Interviewer: The target is a Rho termination factor N-terminal domain-containing protein from Hyphomicrobiales.

Target sequence: MFRRFKRRFEYRNDDGQKVTIPRNWAGEVTEEVAALADAADATLRDRKKAAKADDGESKVKPLAKMTKDELIAEAGLRGITIDPSKTKDEIVSAIEAAASAAS

Starting nanobody, numbered sequentially along the chain: QVQLVETGGGLVQPGGSLKLSCAASGSISSIFDIGWYRQAPGKQRELVATMDYYGDTDSEDSVKGRFTISRDNAKNTVYLQMNSLKPEDTAVYYCNALSIYYPFYEYWGQGTQVTVSS

In silico complex, binder last:
């Protein structure tokens, strides 16, 4: 199930290991993890609400000014799968394309 | 690898203030979510405050308005300003760095003792 996290969320995986999901990360989680995170009020189901929270502060550096490491981190924060072997320009294009597809 | 060292702990009277520092051996501003945790005797370690990759902060309700997390990127150092301290704030305080790219690796400091007592 897809979820965006509005705050840190800690859980134990099937191997008994603690996993900590950072604030603002988005991606696929199991139904069990989604249920726990929703009950803890740690999630946003609507990507528009997550984008509105980001729009509330002028903190985001232009993608063109980011380093490759920053772009990889930014893609992960947006829940975008990228190939880290791609160039900066290719990664920027992937992030921009995903942003256009999300409403 | 990131190494974290906390300093600034000590003994303080109720109502007093302390400022904790967390010095990092690598850059903590670009791909890490920063956290302060505390563990009181006989209790589980608990999250106190975070600063995300964008510089936005969050804090536990019990410390909201009293504790402020901040960062000095030039010194590669994160701070926790603790005001209006109470005996229940007595704990070992840990700095934490959490990678924001999957998989989510965590790095921990050794901790610094804060004791709030008359």
């Amino acid at each position: 199930m897809f979820r965006r996290f509005k705050r840190r969320f800690e859980y134990r995986n099937d191997d008994g290991q603690k996993v900590t999901i950072p604030r603002n990360w988005a991606g696929e989680v199991t139904e069990e993890v989604a249920a726990l995170a929703d009950a803890a009020d740690a999630t946003l189901r609507d990507r528009k609400k997550a984008a509105k929270a980001d729009d509330g502060e002028s903190k985001v550096k232009p993608l063109a000014k980011m380093t490759k490491d920053e772009l990889i981190a930014e893609a992960g924060l947006r829940g975008i799968t990228i190939d880290p072997s791609k160039t900066k320009d290719e990664i920027v294009s992937a992030i921009e394309a995903a942003a256009s597809a999300a409403s | 690898q990131v190494q974290l060292v906390e300093t600034g702990g000590g003994l303080v009277q109720p109502g007093g203030s302390l400022k904790l520092s967390c010095a990092a051996s690598g850059s903590i501003s670009s791909i890490f979510d920063i956290g302060w945790y505390r563990q009181a005797p006989g209790k589980q370690r608990e999250l106190v405050a975070t600063m995300d990759y964008y510089g936005d902060t969050d804090s536990e309700d019990s410390v909201k308005g009293r504790f402020t997390i901040s960062r000095d990127n030039a010194k590669n150092t994160v701070y926790l300003q603790m005001n209006s301290l109470k005996p229940e704030d007595t704990a070992v305080y840990y700095c934490n760095a959490l990678s924001i790219y999957y998989p989510f690796y965590e790095y921990w400091g050794q901790g610094t003792q804060v004791t709030v007592s008359s």

Designer: Every structure and binding outcome here is a computed prediction, with no assay behind it.

Interviewer: The first mutant has Tyr53→Glu and Tyr54→Arg in the binder's CDR2. Both tyrosines rest against the target's Leu77, and Tyr54 also meets Val60 and hydrogen-bonds to Glu74. What happens?

Designer: Predicted affinity is about unchanged, so the starting design remains the current lead. The pose shifts, the new side chains only graze target Asn24 or Arg23, and binder Ile100 leaves target Ala73. The contacts don't explain why these losses cost so little.

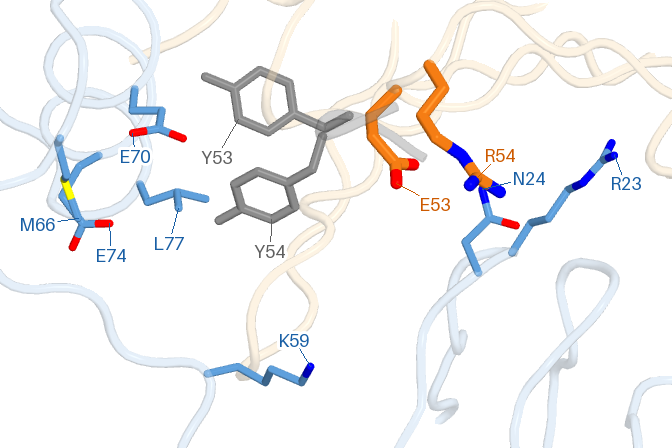
Tyr53→Glu and Tyr54→Arg, with old side chains gray, new ones orange, and target residues including Asn24, Glu74 and Leu77 blue. These views use one predicted model apiece and draw its polar contacts as dashes; the description keeps to bonds found in a majority of the models.

Interviewer: What about Ser30→Asn in CDR1 with Leu98→Phe in CDR3? Ser30 brushes the target's Glu70 and Ala73, while Leu98 sits against its Arg8, Thr20 and Pro22.

Designer: This ranks worse, with no reliable binding pose. A rigid ring may fit poorly in leucine's space, though either mutation could be responsible.

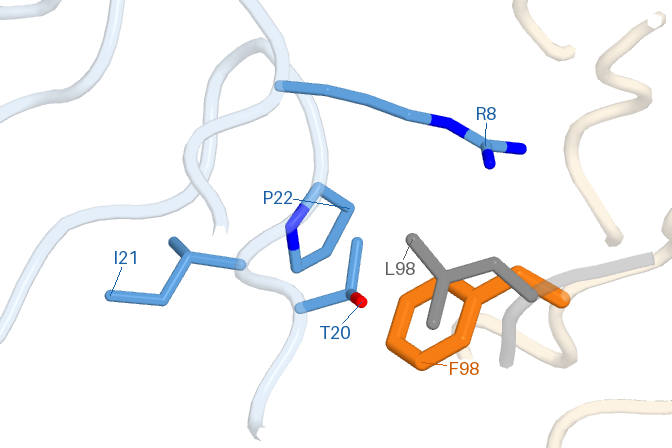
Leu98→Phe overlaid on the earlier pose, beside target Arg8, Thr20 and Pro22.

Interviewer: Suppose Leu98→Glu comes with Ser99→Asp, whose serine lightly touches target Pro22?

Designer: Predicted affinity decreases sharply, and the placement becomes uncertain. Acids might seem to suit target Arg8, but they probably pay a price for shedding water beside the nonpolar Pro22.

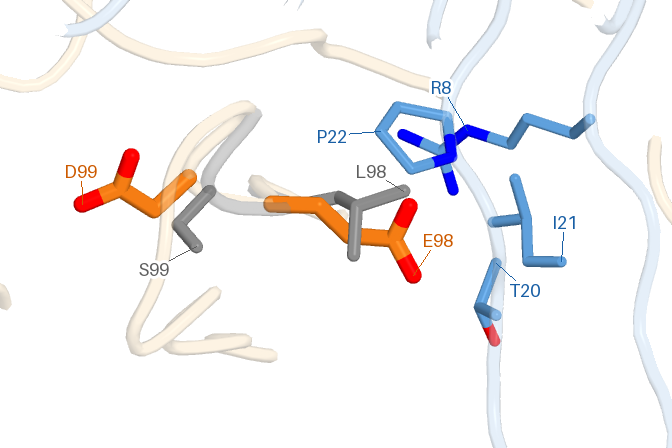
Leu98→Glu and Ser99→Asp overlaid on the earlier pose, near target Arg8 and Pro22.

Interviewer: And Leu98→Tyr with Tyr101→Thr? That CDR3 tyrosine lies against Ile72 in a target helix.

Designer: The mutant ranks far worse and has no dependable pose. Tyrosine could crowd position 98, and threonine may be too short to reach target Ile72. Their effects can't be separated.

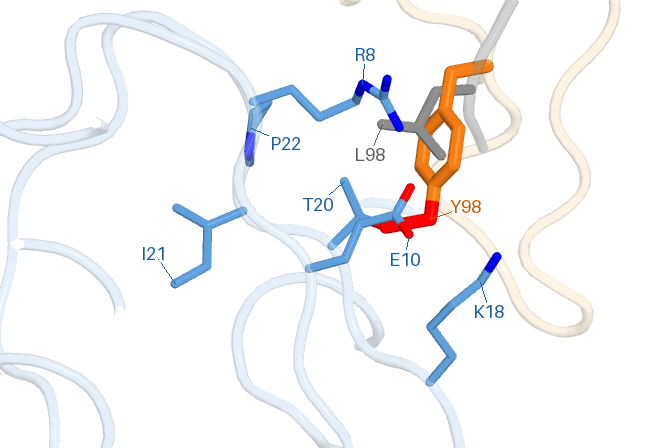
Leu98→Tyr among target Arg8, Thr20, Ile21 and Pro22.

Interviewer: Gly35→Asn in CDR1 is paired with Thr50→Ser in CDR2. The glycine just reaches target Arg8, and the threonine presses against it.

Designer: Predicted affinity decreases, and no pose is convincing. One mutation adds bulk beside the arginine and the other removes a methyl group, so either might spoil the fit around it.

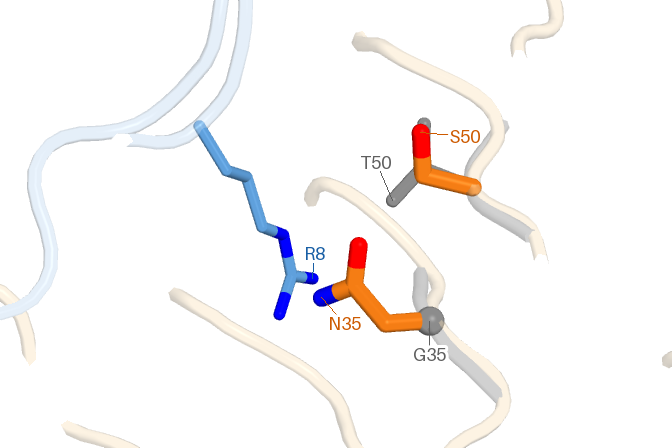
Gly35→Asn and Thr50→Ser overlaid on the earlier pose, around target Arg8.

Interviewer: How about Ile34→Val and Glu106→Gln? Ile34 in CDR1 skims target Arg8. Glu106 in CDR3 forms a salt bridge with target Lys18, and both touches and hydrogen-bonds to Thr20.

Designer: They rank far worse, leaving the binding mode unresolved. Glutamine can still hydrogen-bond but lacks the charge to pair with lysine. That is a plausible cause, although the valine may contribute.

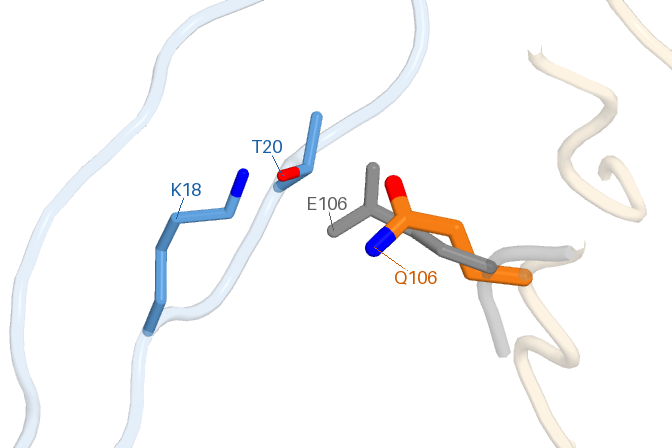
Glu106→Gln overlaid on the earlier pose, next to target Lys18 and Thr20.

Interviewer: Now Leu98→Glu appears with Pro103→Tyr, at a CDR3 proline that has no lasting target contact.

Designer: There is a large decrease in predicted affinity, without a trustworthy pose. Glutamate again replaces leucine's nonpolar surface, and losing proline could also loosen the loop.

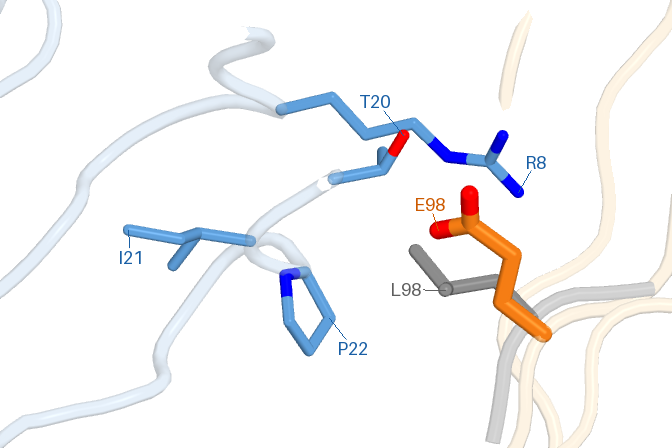
Leu98→Glu overlaid on the earlier pose, facing target Arg8, Thr20 and Pro22.

Interviewer: What do Ile100→Val and Tyr101→Trp do in CDR3? Ile100 nestles against target Pro22, Ala73 and Leu77, and Tyr101 against Ile72.

Designer: Predicted affinity increases, and this becomes the current lead. Both new residues keep the same partners, while binder Arg45 no longer sits near the like-charged target Lys18. The broader tryptophan ring may cover Ile72 better, but neither mutation can take the credit alone.

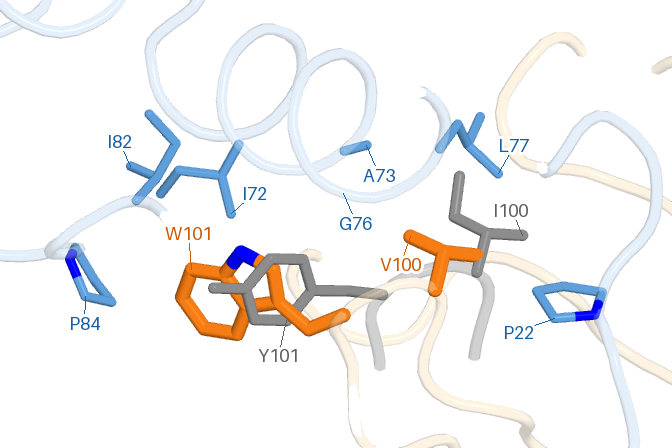
Ile100→Val and Tyr101→Trp with target Pro22, Ile72, Ala73 and Leu77.

Interviewer: On that background comes Gly35→Ile with Asp58→Tyr. Gly35 borders target Arg8, and Asp58 in CDR2 makes a salt bridge with target Arg7.

Designer: It ranks far worse, with no clear placement on the target. Isoleucine may intrude on the arginine's space, and tyrosine cannot keep the salt bridge.

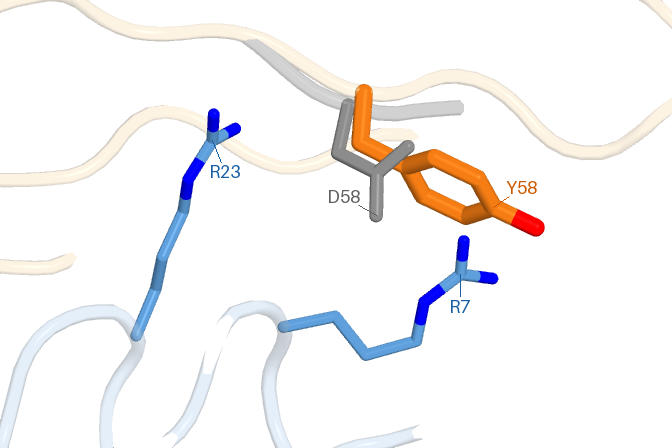
Asp58→Tyr overlaid on the earlier pose, near target Arg7 and Arg23.

Interviewer: What does Leu98→Gln do alone, at the site against target Arg8, Thr20 and Pro22?

Designer: Predicted affinity decreases steeply, and the pose is in doubt. This isolates position 98, where even a neutral polar residue of similar size is costly. Together with the acidic and aromatic mutants, it suggests a need for a compact aliphatic side chain.

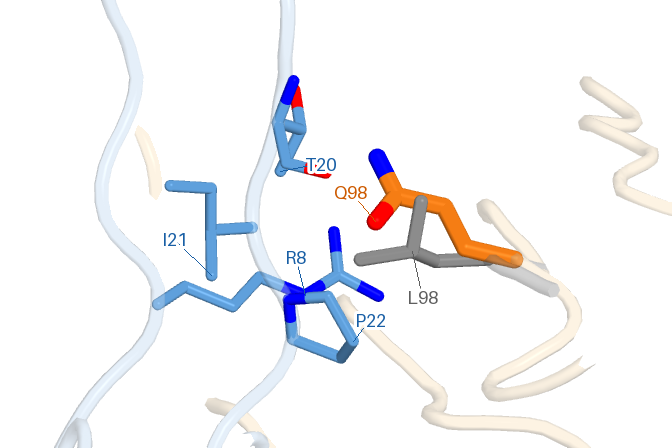
Leu98→Gln overlaid on the earlier pose, beside target Arg8, Thr20 and Pro22.

Interviewer: And Tyr53→Ile alone? In the current lead, that tyrosine leans on target Ala73.

Designer: This ranks far better and takes over as the current lead. Ile53 settles against target Leu77, and binder Ser30 gains close contact and a hydrogen bond with target Glu70. The smaller, branched side chain probably fits the helix's nonpolar face better, letting CDR1 approach too.

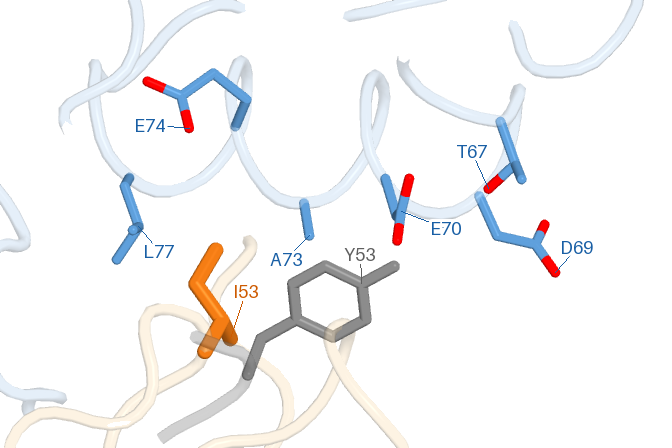
Tyr53→Ile near target Glu70, Ala73 and Leu77.

Interviewer: Take Val100→Ile with Glu106→Gln. The valine contacts target Pro22, Ala73 and Leu77, and the glutamate bonds to Lys18 and Thr20.

Designer: A large decrease in predicted affinity follows, with no credible pose. Isoleucine was compatible with the starting interface, so suspicion falls on losing Glu106's charge again, though that mutation is never tested alone.

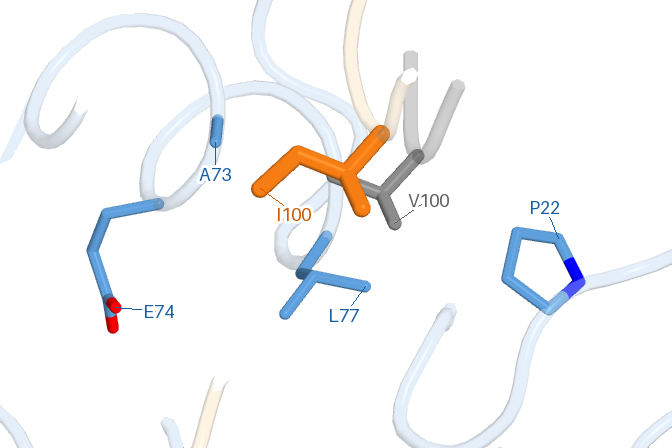
Val100→Ile overlaid on the earlier pose, among target Pro22, Ala73 and Leu77.

Interviewer: What about Gly35→Asn by itself, where glycine makes only faint contact with target Arg8?

Designer: It ranks far worse. Asn35 does hydrogen-bond to Arg8, but binder Asp33 loses its salt bridge and backbone hydrogen bond to that arginine. Binder Thr57 also loses its backbone hydrogen bond to target Arg23. Glycine seems to leave room for a network worth more than the new bond.

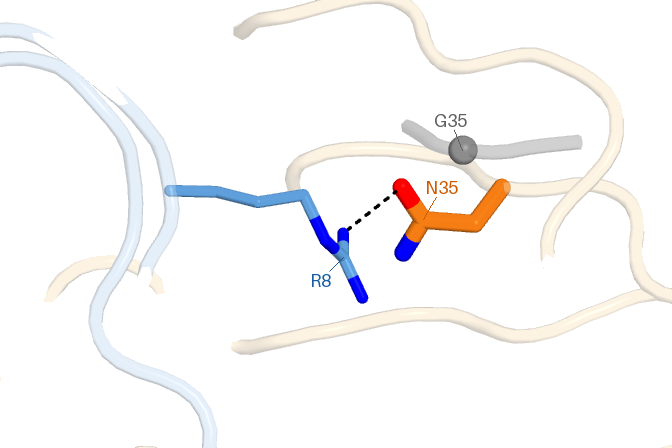
Gly35→Asn beside target Arg8.

Interviewer: Then there is Asp58→Pro. In the current lead, the aspartate only grazes target Arg7 and Arg23.

Designer: The ranking is about level, and the current lead stays. Pro58 lies against target Arg23, but the binder loses hydrogen bonds from Ser30 to target Glu70 and Thr57 to Arg23, plus Asp56's salt bridge to target Lys59. Gain and losses may cancel, and the charge at 58 looks dispensable here.

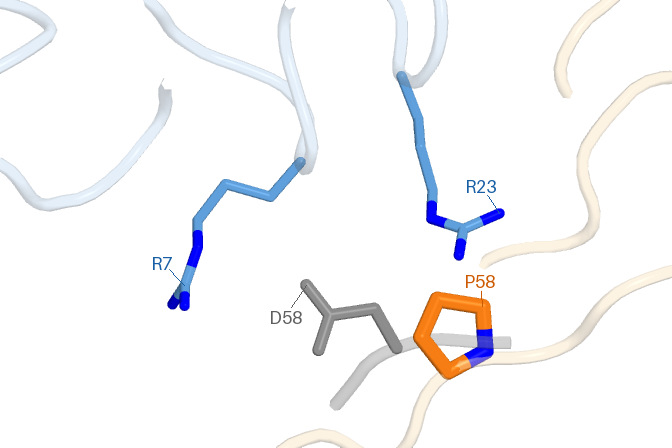
Asp58→Pro near target Arg7 and Arg23.

Interviewer: How do Ile28→Thr in CDR1 and Tyr105→Glu in CDR3 fare? Neither original residue consistently touches the target.

Designer: Predicted affinity increases, giving a new current lead. The replacements make no stable contact either, yet binder Trp101 now reaches target Gly76 and Ile82, while binder Ser30 and Ile31 let go of target Glu70 and Ala73, respectively. The effect is presumably indirect, perhaps through loop shape, and can't be assigned to one mutation.

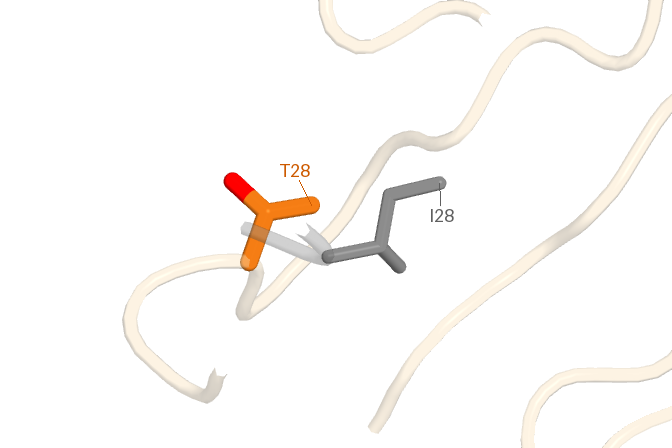
Ile28→Thr with the old binder overlaid on the new pose and no target residue close enough to draw.

Interviewer: What of Ile53→Tyr with Phe104→Tyr? Ile53 now touches target Ala73 and Leu77, and Phe104 in CDR3 is tucked against Thr20, Ile21, Pro22 and Trp25.

Designer: The pair ranks far worse, and its pose is unreliable. Restoring Tyr53 undoes a large predicted gain and could account for this by itself. The hydroxyl at 104 may also be unwelcome in such nonpolar surroundings.

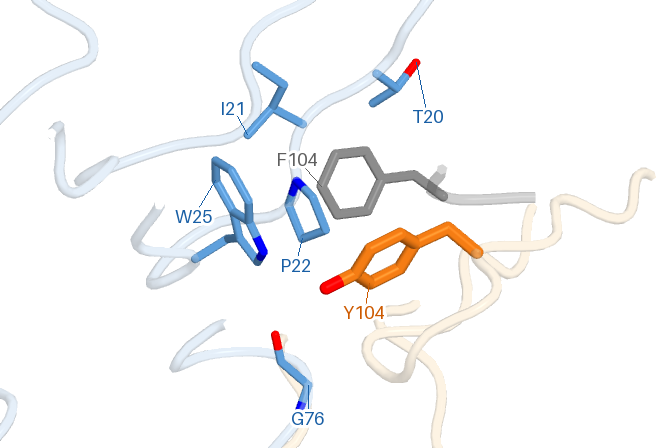
Phe104→Tyr overlaid on the earlier pose, against target Thr20, Ile21, Pro22 and Trp25.

Interviewer: And Ser29→Lys with Phe104→Val? The CDR1 serine brushes target Asp69, and Phe104 occupies that same patch by Trp25.

Designer: Predicted affinity decreases greatly, with no well-defined pose. Valine probably leaves much of the ring's space empty, though the lysine's part is unknown.

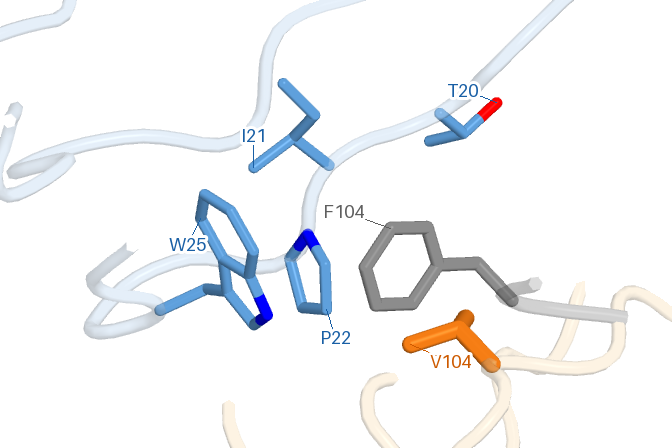
Phe104→Val beside target Thr20, Ile21, Pro22 and Trp25.

Interviewer: Which design comes out best overall?

Designer: The one carrying Ile28→Thr, Tyr53→Ile, Ile100→Val, Tyr101→Trp and Tyr105→Glu. It ranks far better than the start, and its interface is predicted with confidence.

Final sequence: QVQLVETGGGLVQPGGSLKLSCAASGSTSSIFDIGWYRQAPGKQRELVATMDIYGDTDSEDSVKGRFTISRDNAKNTVYLQMNSLKPEDTAVYYCNALSVWYPFEEYWGQGTQVTVSS

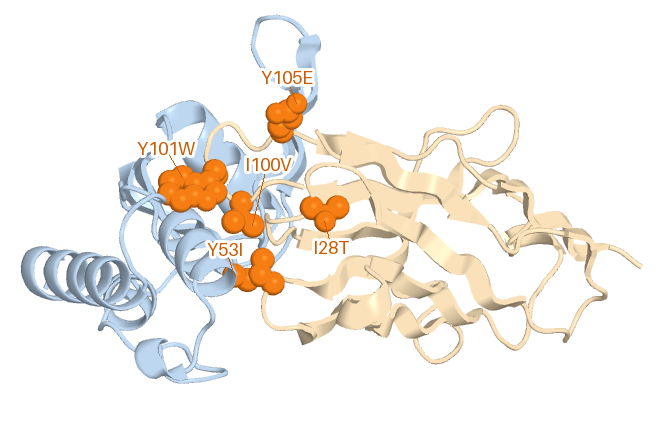
The whole final complex, with the target pale blue, the binder pale orange and side chains that differ from the start as orange spheres.

Interviewer: So what does this target want from a binder?

Designer: The predictions favor a snug surround for target Arg8. Binder Asp33 supplies the opposite charge, Tyr37 and Asn96 supply hydrogen bonds, Leu47, Thr50 and Leu98 enclose it, and Gly35 leaves room. Beside it, they favor leucine at 98 against target Thr20 and Pro22 and, less certainly, phenylalanine at 104 by Trp25 and an acid at 106 for Lys18.

Along the target helix, they favor branched nonpolar residues, Ile53 and Val100, against Ala73 and Leu77, with the broad ring of Trp101 over Ile72, Gly76 and Ile82. The polar Thr28 and Glu105 are favored as a pair outside the contact surface, and position 58 has some freedom.

They argue against adding a side chain at 35, putting polar or aromatic residues at 98, or returning to tyrosine at 53. Neutralizing Glu106 and replacing Phe104 also look risky, though that evidence comes only from paired mutations.